# Shaping a minibinder for a Laccaria lectin domain

Our target is the CCL2-like lectin domain-containing protein from Laccaria.

Target sequence: MHLKTLRSALFLWFLPTITVAYVRPGTYFIVNRVTPRRGTPLAVTLSGDNMPAVISGKTMSLTQQWIITDLNGNGQTIVSASDTSLEAARVGNTLTTIPQATGSQVWYISQTPDGYYSIQNPGGGAIWGTTSMDSGTSVVIGTEFGQKGEWIIEAAA

Starting minibinder: SERIVRNIVVRVSQSVFDEFLRLFAKEIGKSEKDAPKDFADFIKDVYFDWLVKTYKIDPKGKFVDLEIVPNKDGTVTLWITLMERQ

Co-folded model of the target and the binder:
Amino acid sequence: MHLKTLRSALFLWFLPTITVAYVRPGTYFIVNRVTPRRGTPLAVTLSGDNMPAVISGKTMSLTQQWIITDLNGNGQTIVSASDTSLEAARVGNTLTTIPQATGSQVWYISQTPDGYYSIQNPGGGAIWGTTSMDSGTSVVIGTEFGQKGEWIIEAAA
Amino acid sequence: SERIVRNIVVRVSQSVFDEFLRLFAKEIGKSEKDAPKDFADFIKDVYFDWLVKTYKIDPKGKFVDLEIVPNKDGTVTLWITLMERQ
């Protein structure tokens, strides 16, 4: 069998099962699609135990790195790399870092056709977003963010 | 840093995966024990071209990262991630 034939046969035998609500488990920066015109990219940042997660100028800090792990189906958990006892969870309409408990917060991470991500609360269609691009602005769970509700997921080294 | 551009999952039976590895190994003149790294590189190349064409992606600065996971249910999962260096 010729290598050219093997290339074609790969698609017949190995058809992609594409899942758009899924990221390979790992450690990542979560960076807002919108960068302030004269600023740096803004990454989701740990503020502290039971504090809102915020957008802040991207650095190499562990407070801006998040461990994404499979939980069930296409649902995933998101935990701080700087304090692995803290998960990113919805508290009211605010993304808040709280101690993990039985029944960790599940997120559905899906990809747009142009390669950005939406991070969705199950059961309601509400997504992670921001209302402004000011450093220190809380990440909120809601709708109607436009591009501020879309994210770049970057592998941490 | 590296951003995820696209990710796809391919799931096949272990027997289909093994047969394709056998055919590939025969084609490149290696044993099935010696061919797996070459096979992984072949898979990366094929899916790189497919992703670029399918999603009309600029190939510059991009590469495929591949993870192959044998499952206990008799299937194999291929994690295929198109990455971009920033």
């Amino acid at each position: 069998m010729h290598l050219k034939t093997l290339r074609s046969a790969l698609f017949l035998w190995f058809l992609p099962t594409i899942t758009v609500a899924y990221v390979r488990p790992g450690t990542y920066f979560i960076v807002n699609r919108v960068t302030p015109r004269r600023g740096t990219p803004l990454a989701v940042t740990l503020s502290g135990d039971n504090m809102p997660a915020v957008i802040s100028g991207k650095t190499m800090s562990l407070t801006q790195q998040w461990i994404i792990t499979d939980l069930n189906g296409n649902g995933q958990t998101i935990v701080s790399a700087s304090d692995t006892s803290l998960e990113a969870a919805r508290v009211g309409n605010t993304l808040t870092t709280i101690p993990q408990a039985t029944g960790s917060q599940v997120w559905y991470i899906s990809q747009t056709p142009d390669g950005y991500y939406s991070i969705q609360n199950p059961g309601g269609g509400a997504i992670w977003g921001t209302t402004s691009m000011d450093s220190g602005t809380s990440v909120v769970i809601g709708t109607e963010f436009g591009q501020k509700g879309e994210w770049i997921i970057e592998a941490a080294a | 840093s590296e951003r995820i551009v696209r990710n796809i999952v391919v799931r096949v039976s272990q027997s289909v995966f093994d047969e394709f590895l056998r055919l590939f190994a025969k084609e490149i003149g290696k044993s099935e024990k010696d061919a797996p790294k070459d096979f992984a590189d072949f898979i990366k190349d094929v899916y790189f071209d497919w992703l670029v064409k399918t999603y009309k992606i600029d190939p510059k600065g991009k590469f495929v990262d591949l993870e192959i996971v044998p499952n206990k249910d008799g299937t194999v999962t291929l994690w295929i991630t198109l990455m971009e260096r920033q």

Every structure and outcome here comes from a prediction model, with nothing measured at the bench.

## The binder's two helices

We begin with F to K at position 20, in the binder's first helix, and W to I at position 50, in its second. The predicted effect is negative. The model cannot place either this mutant or the starting design reliably on the target, so we have no contacts to compare. Losing two aromatic rings may cost useful nonpolar surface. The starting design remains our baseline.

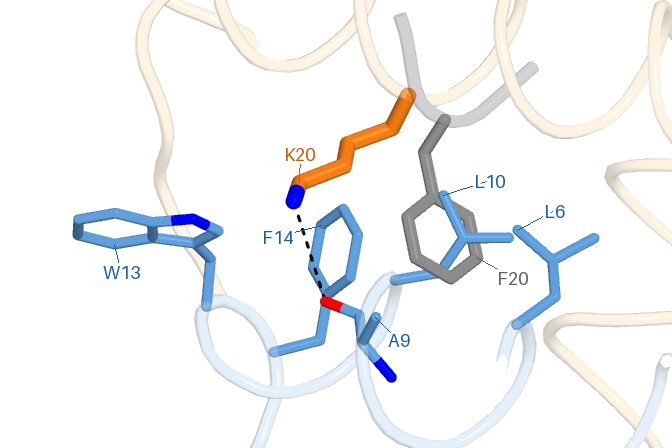
F to K at binder position 20, with the old side chain in gray, the new one in orange, and target residues L6, A9, L10, W13 and F14 in blue. These views use one predicted model apiece and draw its polar contacts as dashes; a bond that most other predictions lack is treated as absent in the text.

Now take V to A at position 16 and I to T at 28, both in the first helix, with E to D at 67, in the third strand. This is predicted to be neutral. All three side chains shrink, the placement stays uncertain, and we keep the baseline.

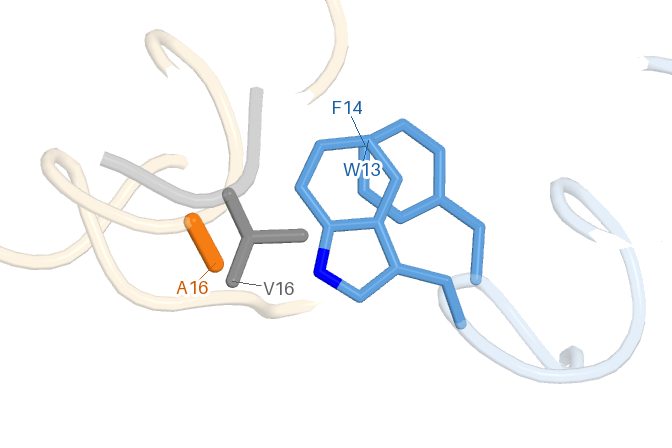
V to A at binder position 16, shown with target W13 and F14.

Our next mutant has R to K at position 3, in the first strand, F to Y at 24, in the first helix, and W to F at 50. The set is predicted to be harmless, though no gain, so it is left behind. There is no trustworthy interface to inspect, but notice that the positive charge and both aromatic rings are preserved.

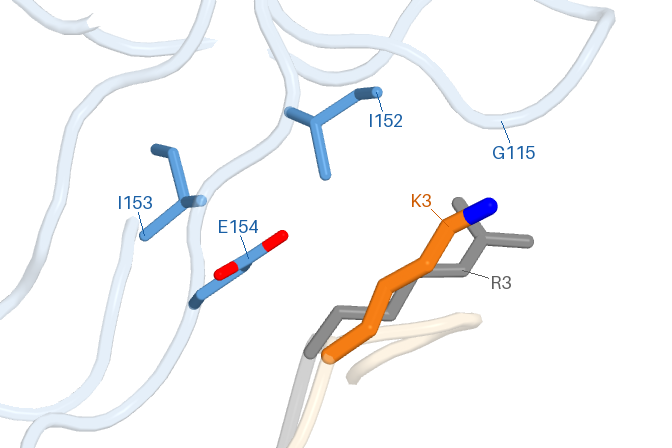
R to K at binder position 3, shown with target G115, I152, I153 and E154.

Here we combine I to W at position 4, in the first strand, I to R at 28, and F to K at 42, in the second helix. Predicted binding is weaker. With no dependable pose, we can only suspect that the added bulk or the two charges at formerly hydrophobic sites fit poorly.

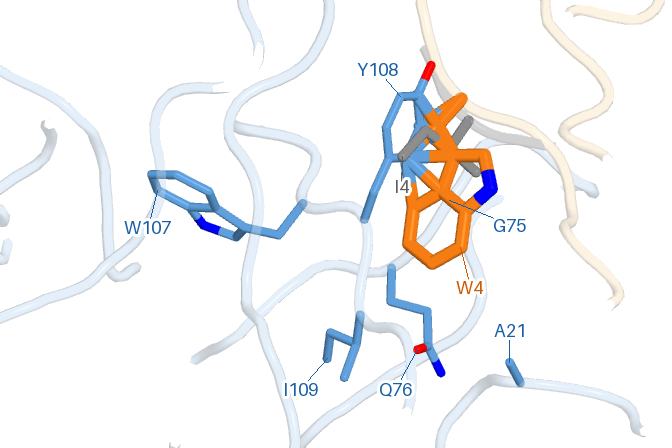
I to W at binder position 4, with the old binder laid onto the new pose, shown with target A21, Q76, W107, Y108 and I109.

What about V to I at position 9, in the second strand, with W to Y at 50? The prediction is essentially unchanged, and so is the baseline. The pose is still unresolved. At position 50, both aromatic replacements have appeared in neutral mutants and isoleucine in a deleterious one, which may reflect a preference for a ring.

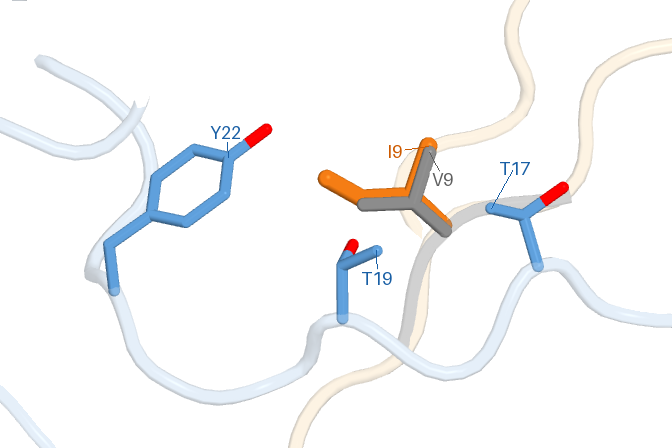
V to I at binder position 9, shown with target T17, T19 and Y22.

## The first strand and the first helix

We turn to R to L at position 6, in the first strand, I to E at 8, in the following loop, and E to D at 27, in the first helix. This mutant comes out behind in the prediction. It removes a positive charge and adds a negative one, but without reliable contacts we cannot say which mutation matters.

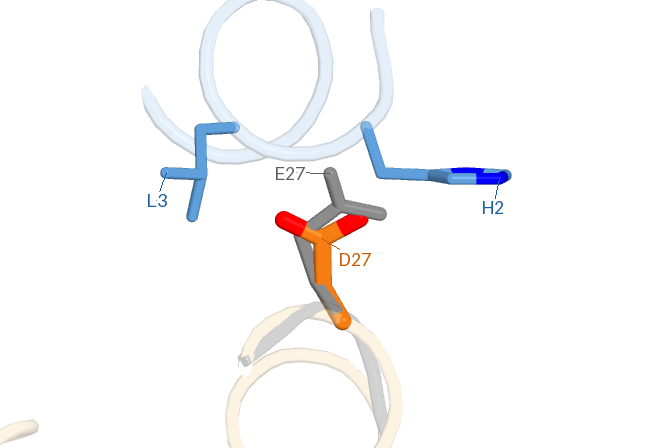
E to D at binder position 27, with the old binder laid onto the new pose, shown with target H2 and L3.

Within the first helix, we pair F to D at position 20 with L to Y at 23. The pair is predicted to be harmful. The two sites lie about a turn apart, so a carboxylate and a phenol may disrupt one continuous hydrophobic patch. The docking is too uncertain to confirm that.

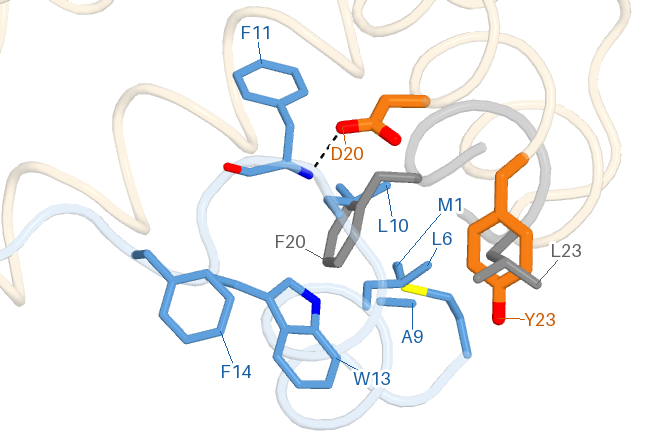
F to D at binder position 20 and L to Y at 23, shown with target M1, L6, A9, L10, F11, W13 and F14.

Next come R to E at position 3 and L to T at 23, and predicted binding weakens. Contacts offer no explanation. One mutation reverses a charge, while the other replaces a good helix former with a small, branched, polar residue.

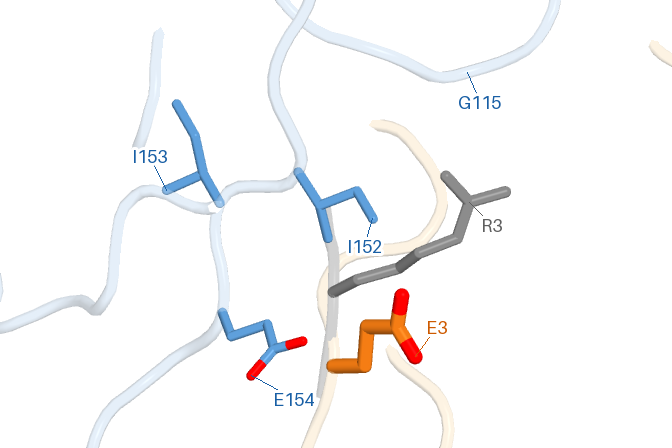
R to E at binder position 3, shown with target G115, I152, I153 and E154.

Consider I to T at position 4 together with F to D at 20. This is predicted to be deleterious. Neither binder settles into a credible pose, though both mutations give up hydrophobic surface, a plausible cost.

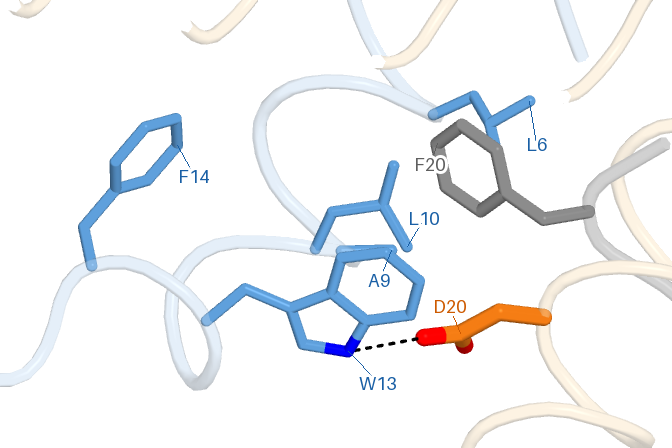
F to D at binder position 20, shown with target L6, A9, L10, W13 and F14.

With S to A at position 1, the binder's very tip, and F to Q at 20, the predicted effect is negative. We still lack usable contacts. Glutamine is uncharged, so if position 20 is responsible, the trouble presumably goes beyond charge.

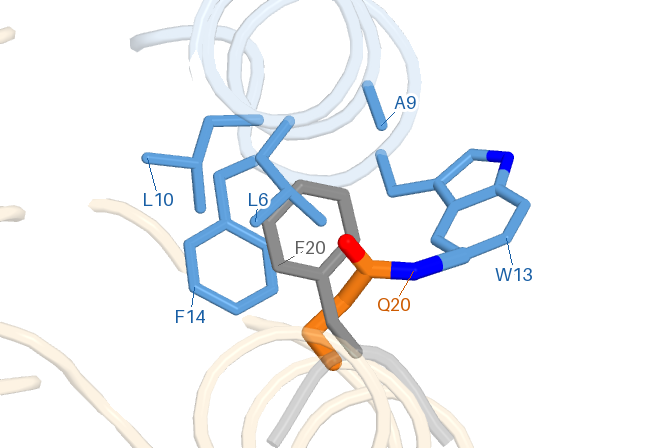
F to Q at binder position 20, shown with target L6, A9, L10, W13 and F14.

## The loop and the sheet

Now we make N to G at position 7, in the loop after the first strand, F to N at 24, and W to V at 79, in the fourth strand. The mutant falls behind in the prediction. Its placement is doubtful, but two lost rings and a more flexible loop could affect the fold as well as the interface.

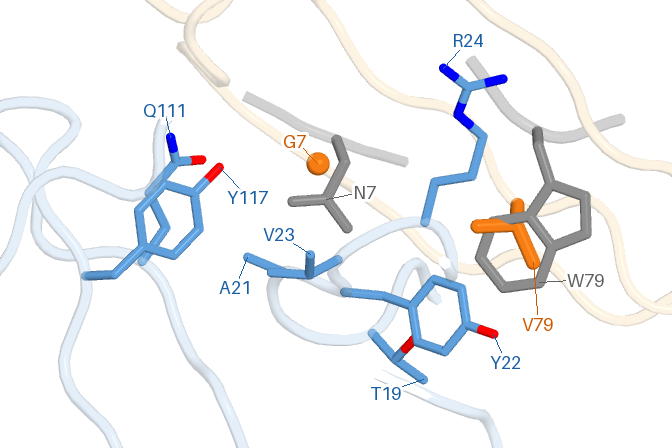
N to G at binder position 7 and W to V at 79, shown with target T19, A21, Y22, V23, R24, Q111 and Y117.

Take I to T at position 4, this time with D to K at 45, in the second helix. Predicted binding is weaker, with no firm pose to tell us why. Every mutant lacking the binder's I4 has lost ground, suggesting that a medium-sized hydrophobic residue suits the site, though it never changes alone.

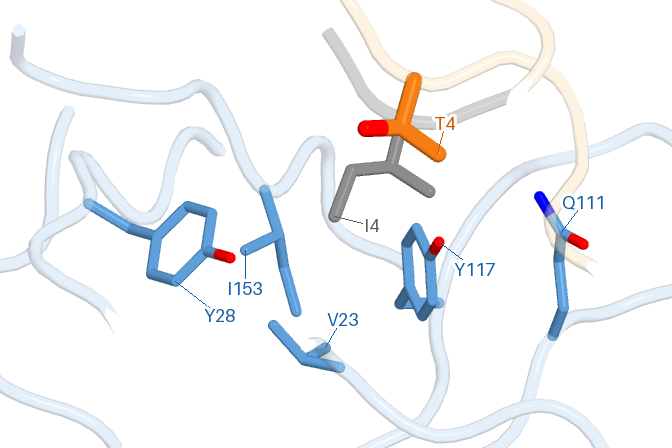
I to T at binder position 4, shown with target V23, Y28, Q111, Y117 and I153.

Then we have I to L at position 8 and V to A at 16, a pair predicted to be neutral. Both sites stay nonpolar, and the docking stays ambiguous. Our baseline is still the starting design.

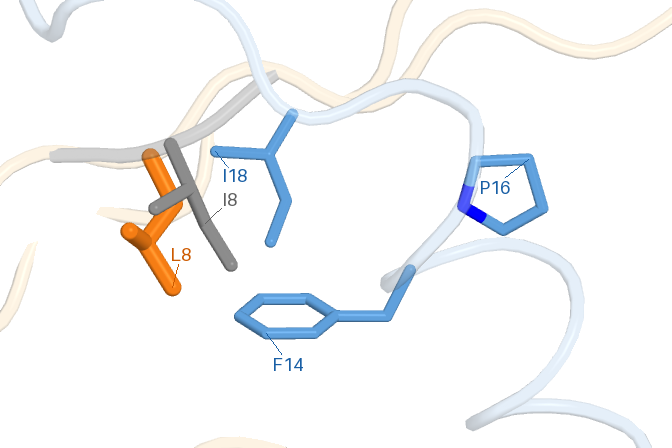
I to L at binder position 8, shown with target F14, P16 and I18.

## The second helix and the outlying positions

In the second helix, we try F to Y at position 42 and V to G at 46. The combination is predicted to be harmful. No reliable contacts are available, but glycine tends to destabilize helices, and the added hydroxyl may be awkward in nonpolar surroundings.

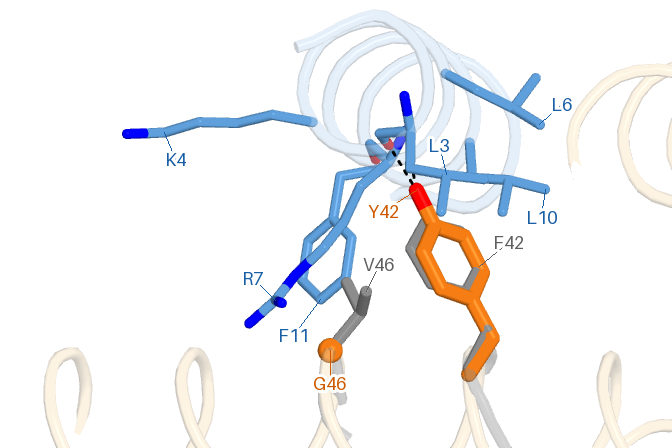
F to Y at binder position 42 and V to G at 46, shown with target L3, K4, L6, R7, L10 and F11.

This mutant carries N to D at position 7, F to Y at 20, and L to F at 78, in the fourth strand. It comes out behind in the prediction, again without a settled pose. Even tyrosine at position 20 appears in a losing mutant, so phenylalanine itself may be preferred, although either companion mutation could be responsible here.

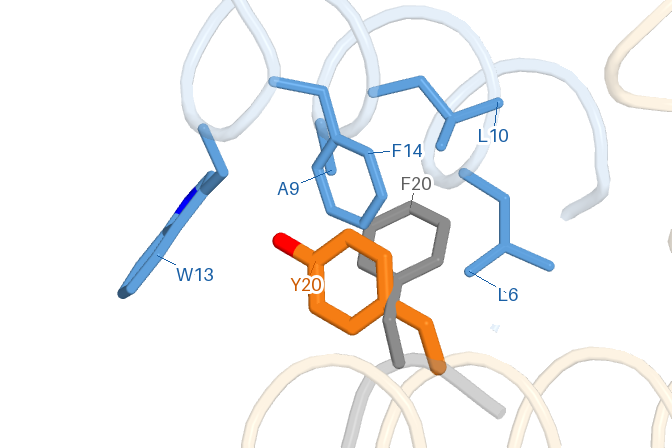
F to Y at binder position 20, shown with target L6, A9, L10, W13 and F14.

Now look at E to F at position 2, in the first strand, and V to S at 46. The predicted effect is positive, and this mutant becomes the baseline. Where the starting design had no dependable placement, we now have contacts to read.

The binder's S46 hydrogen-bonds to the target's R7 and rests against R7 and F11 in the target's N-terminal helix. Serine plausibly suits this spot because it is small yet offers a hydroxyl, which neither valine nor glycine has. The binder's F2 makes a backbone-to-backbone hydrogen bond with the target's A155. That bond needs no ring, so any benefit from phenylalanine may lie in favoring a strand conformation. We cannot divide the credit between the two mutations.

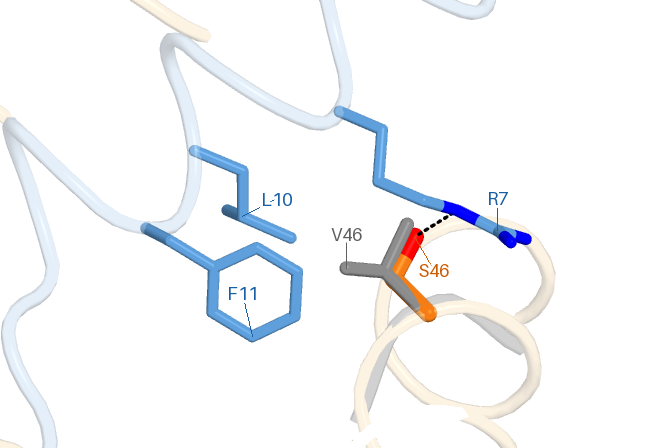
V to S at binder position 46, shown with target R7, L10 and F11.

## The edges of the interface

On that baseline, we make I to P at position 8 and E to D at 27. The mutant comes out ahead in the prediction, and both mutations carry forward. The binder's I8 only grazed the target's P16, and proline brushes both P16 and T17, perhaps also stiffening the binder's loop. The binder's E27 lay against target M1 and L6 and hydrogen-bonded to the backbone of M1. The shorter aspartate gives these up and touches target L3.

Elsewhere, binder I4 gains contact with target I153, and binder F24 with target L3. Meanwhile, binder E19, F39 and F42 lose their contacts with target W13, F14 and L10, respectively. This mixed exchange does not clearly explain the gain, and aspartate at 27 has also appeared in a deleterious mutant.

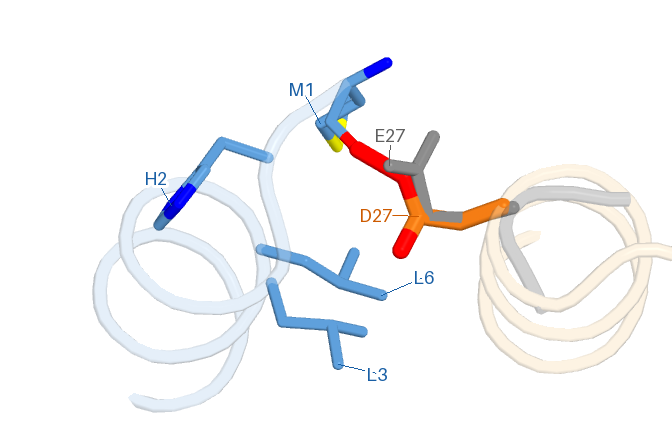
E to D at binder position 27, shown with target M1, H2, L3 and L6.

From there, we make R to K at position 3, D to E at 27, and T to D at 81, in the fourth strand. The set is predicted to be beneficial and gives us a new baseline. Lysine leans on the target's I152, as arginine did. The restored glutamate leaves target L3 and returns to M1 and L6. At position 81, threonine hardly reached the target's R24, whereas aspartate forms a salt bridge with it.

Binder E19 and L23 also pick up target W13, and binder F42 regains target L10, while binder F24 loses target L3. The new charge pair and closer helix packing are both plausible contributors, but no mutant separates them.

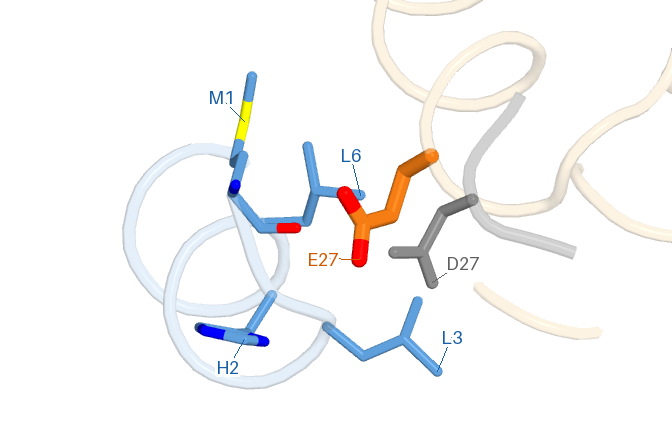
D to E at binder position 27, shown with target M1, H2, L3 and L6.

## What the target asks of a binder

That last baseline is the best design overall. It keeps E to F at position 2, R to K at 3, I to P at 8, V to S at 46 and T to D at 81, with position 27 back to glutamate. It comes out far ahead of the start in the prediction, with a confidently modelled interface.

Final sequence: SFKIVRNPVVRVSQSVFDEFLRLFAKEIGKSEKDAPKDFADFIKDSYFDWLVKTYKIDPKGKFVDLEIVPNKDGTVTLWIDLMERQ

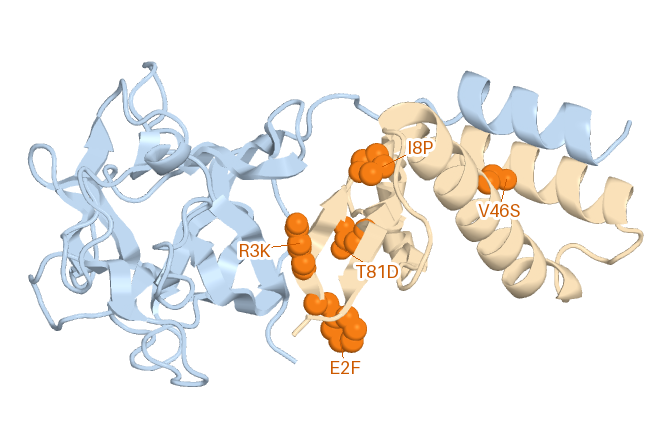
The whole final complex, with the target in pale blue, the binder in pale orange, and side chains that differ from the start as orange spheres.

So what do the predictions favor? Since mutations always came in groups, these preferences are inferences.

First, they favor a hydrophobic cradle for the target's N-terminal helix and the loop after it. Binder F20 meets target L6, A9, L10, W13 and F14, a nonpolar setting that could explain why its charged and polar replacements all fared poorly. Binder L23 covers target W13, binder F42 lies along target L3, L6, R7 and L10, and binder Y47 and W50 meet target F11 and P16. Binder V10, V12, F17, F39 and L78 gather around target F14.

Second, they favor an extended binder N-terminus. The backbones of binder F2, I4 and V9 hydrogen-bond to those of target A155, I153 and T17. The hydrophobic side chain of binder I4 sits against target Y28 and Y117, while the polar binder N7 hydrogen-bonds to target Y117 and the backbone of Y22.

Third, they favor polar partners for the target's arginines. Target R7 receives a hydrogen bond from the small binder S46 and a salt bridge from binder D49. Target R24 pairs with the acidic binder D65, E67 and D81, while the broad ring of binder W79 covers target Y22 through P25.

The predictions lean against charged or polar replacements at binder positions 20, 23 and 42, tryptophan or threonine at 4, and glycine at 7 or 46. They favor keeping the hydrophobic face intact and placing hydroxyl and acidic groups where the target's arginines can reach them.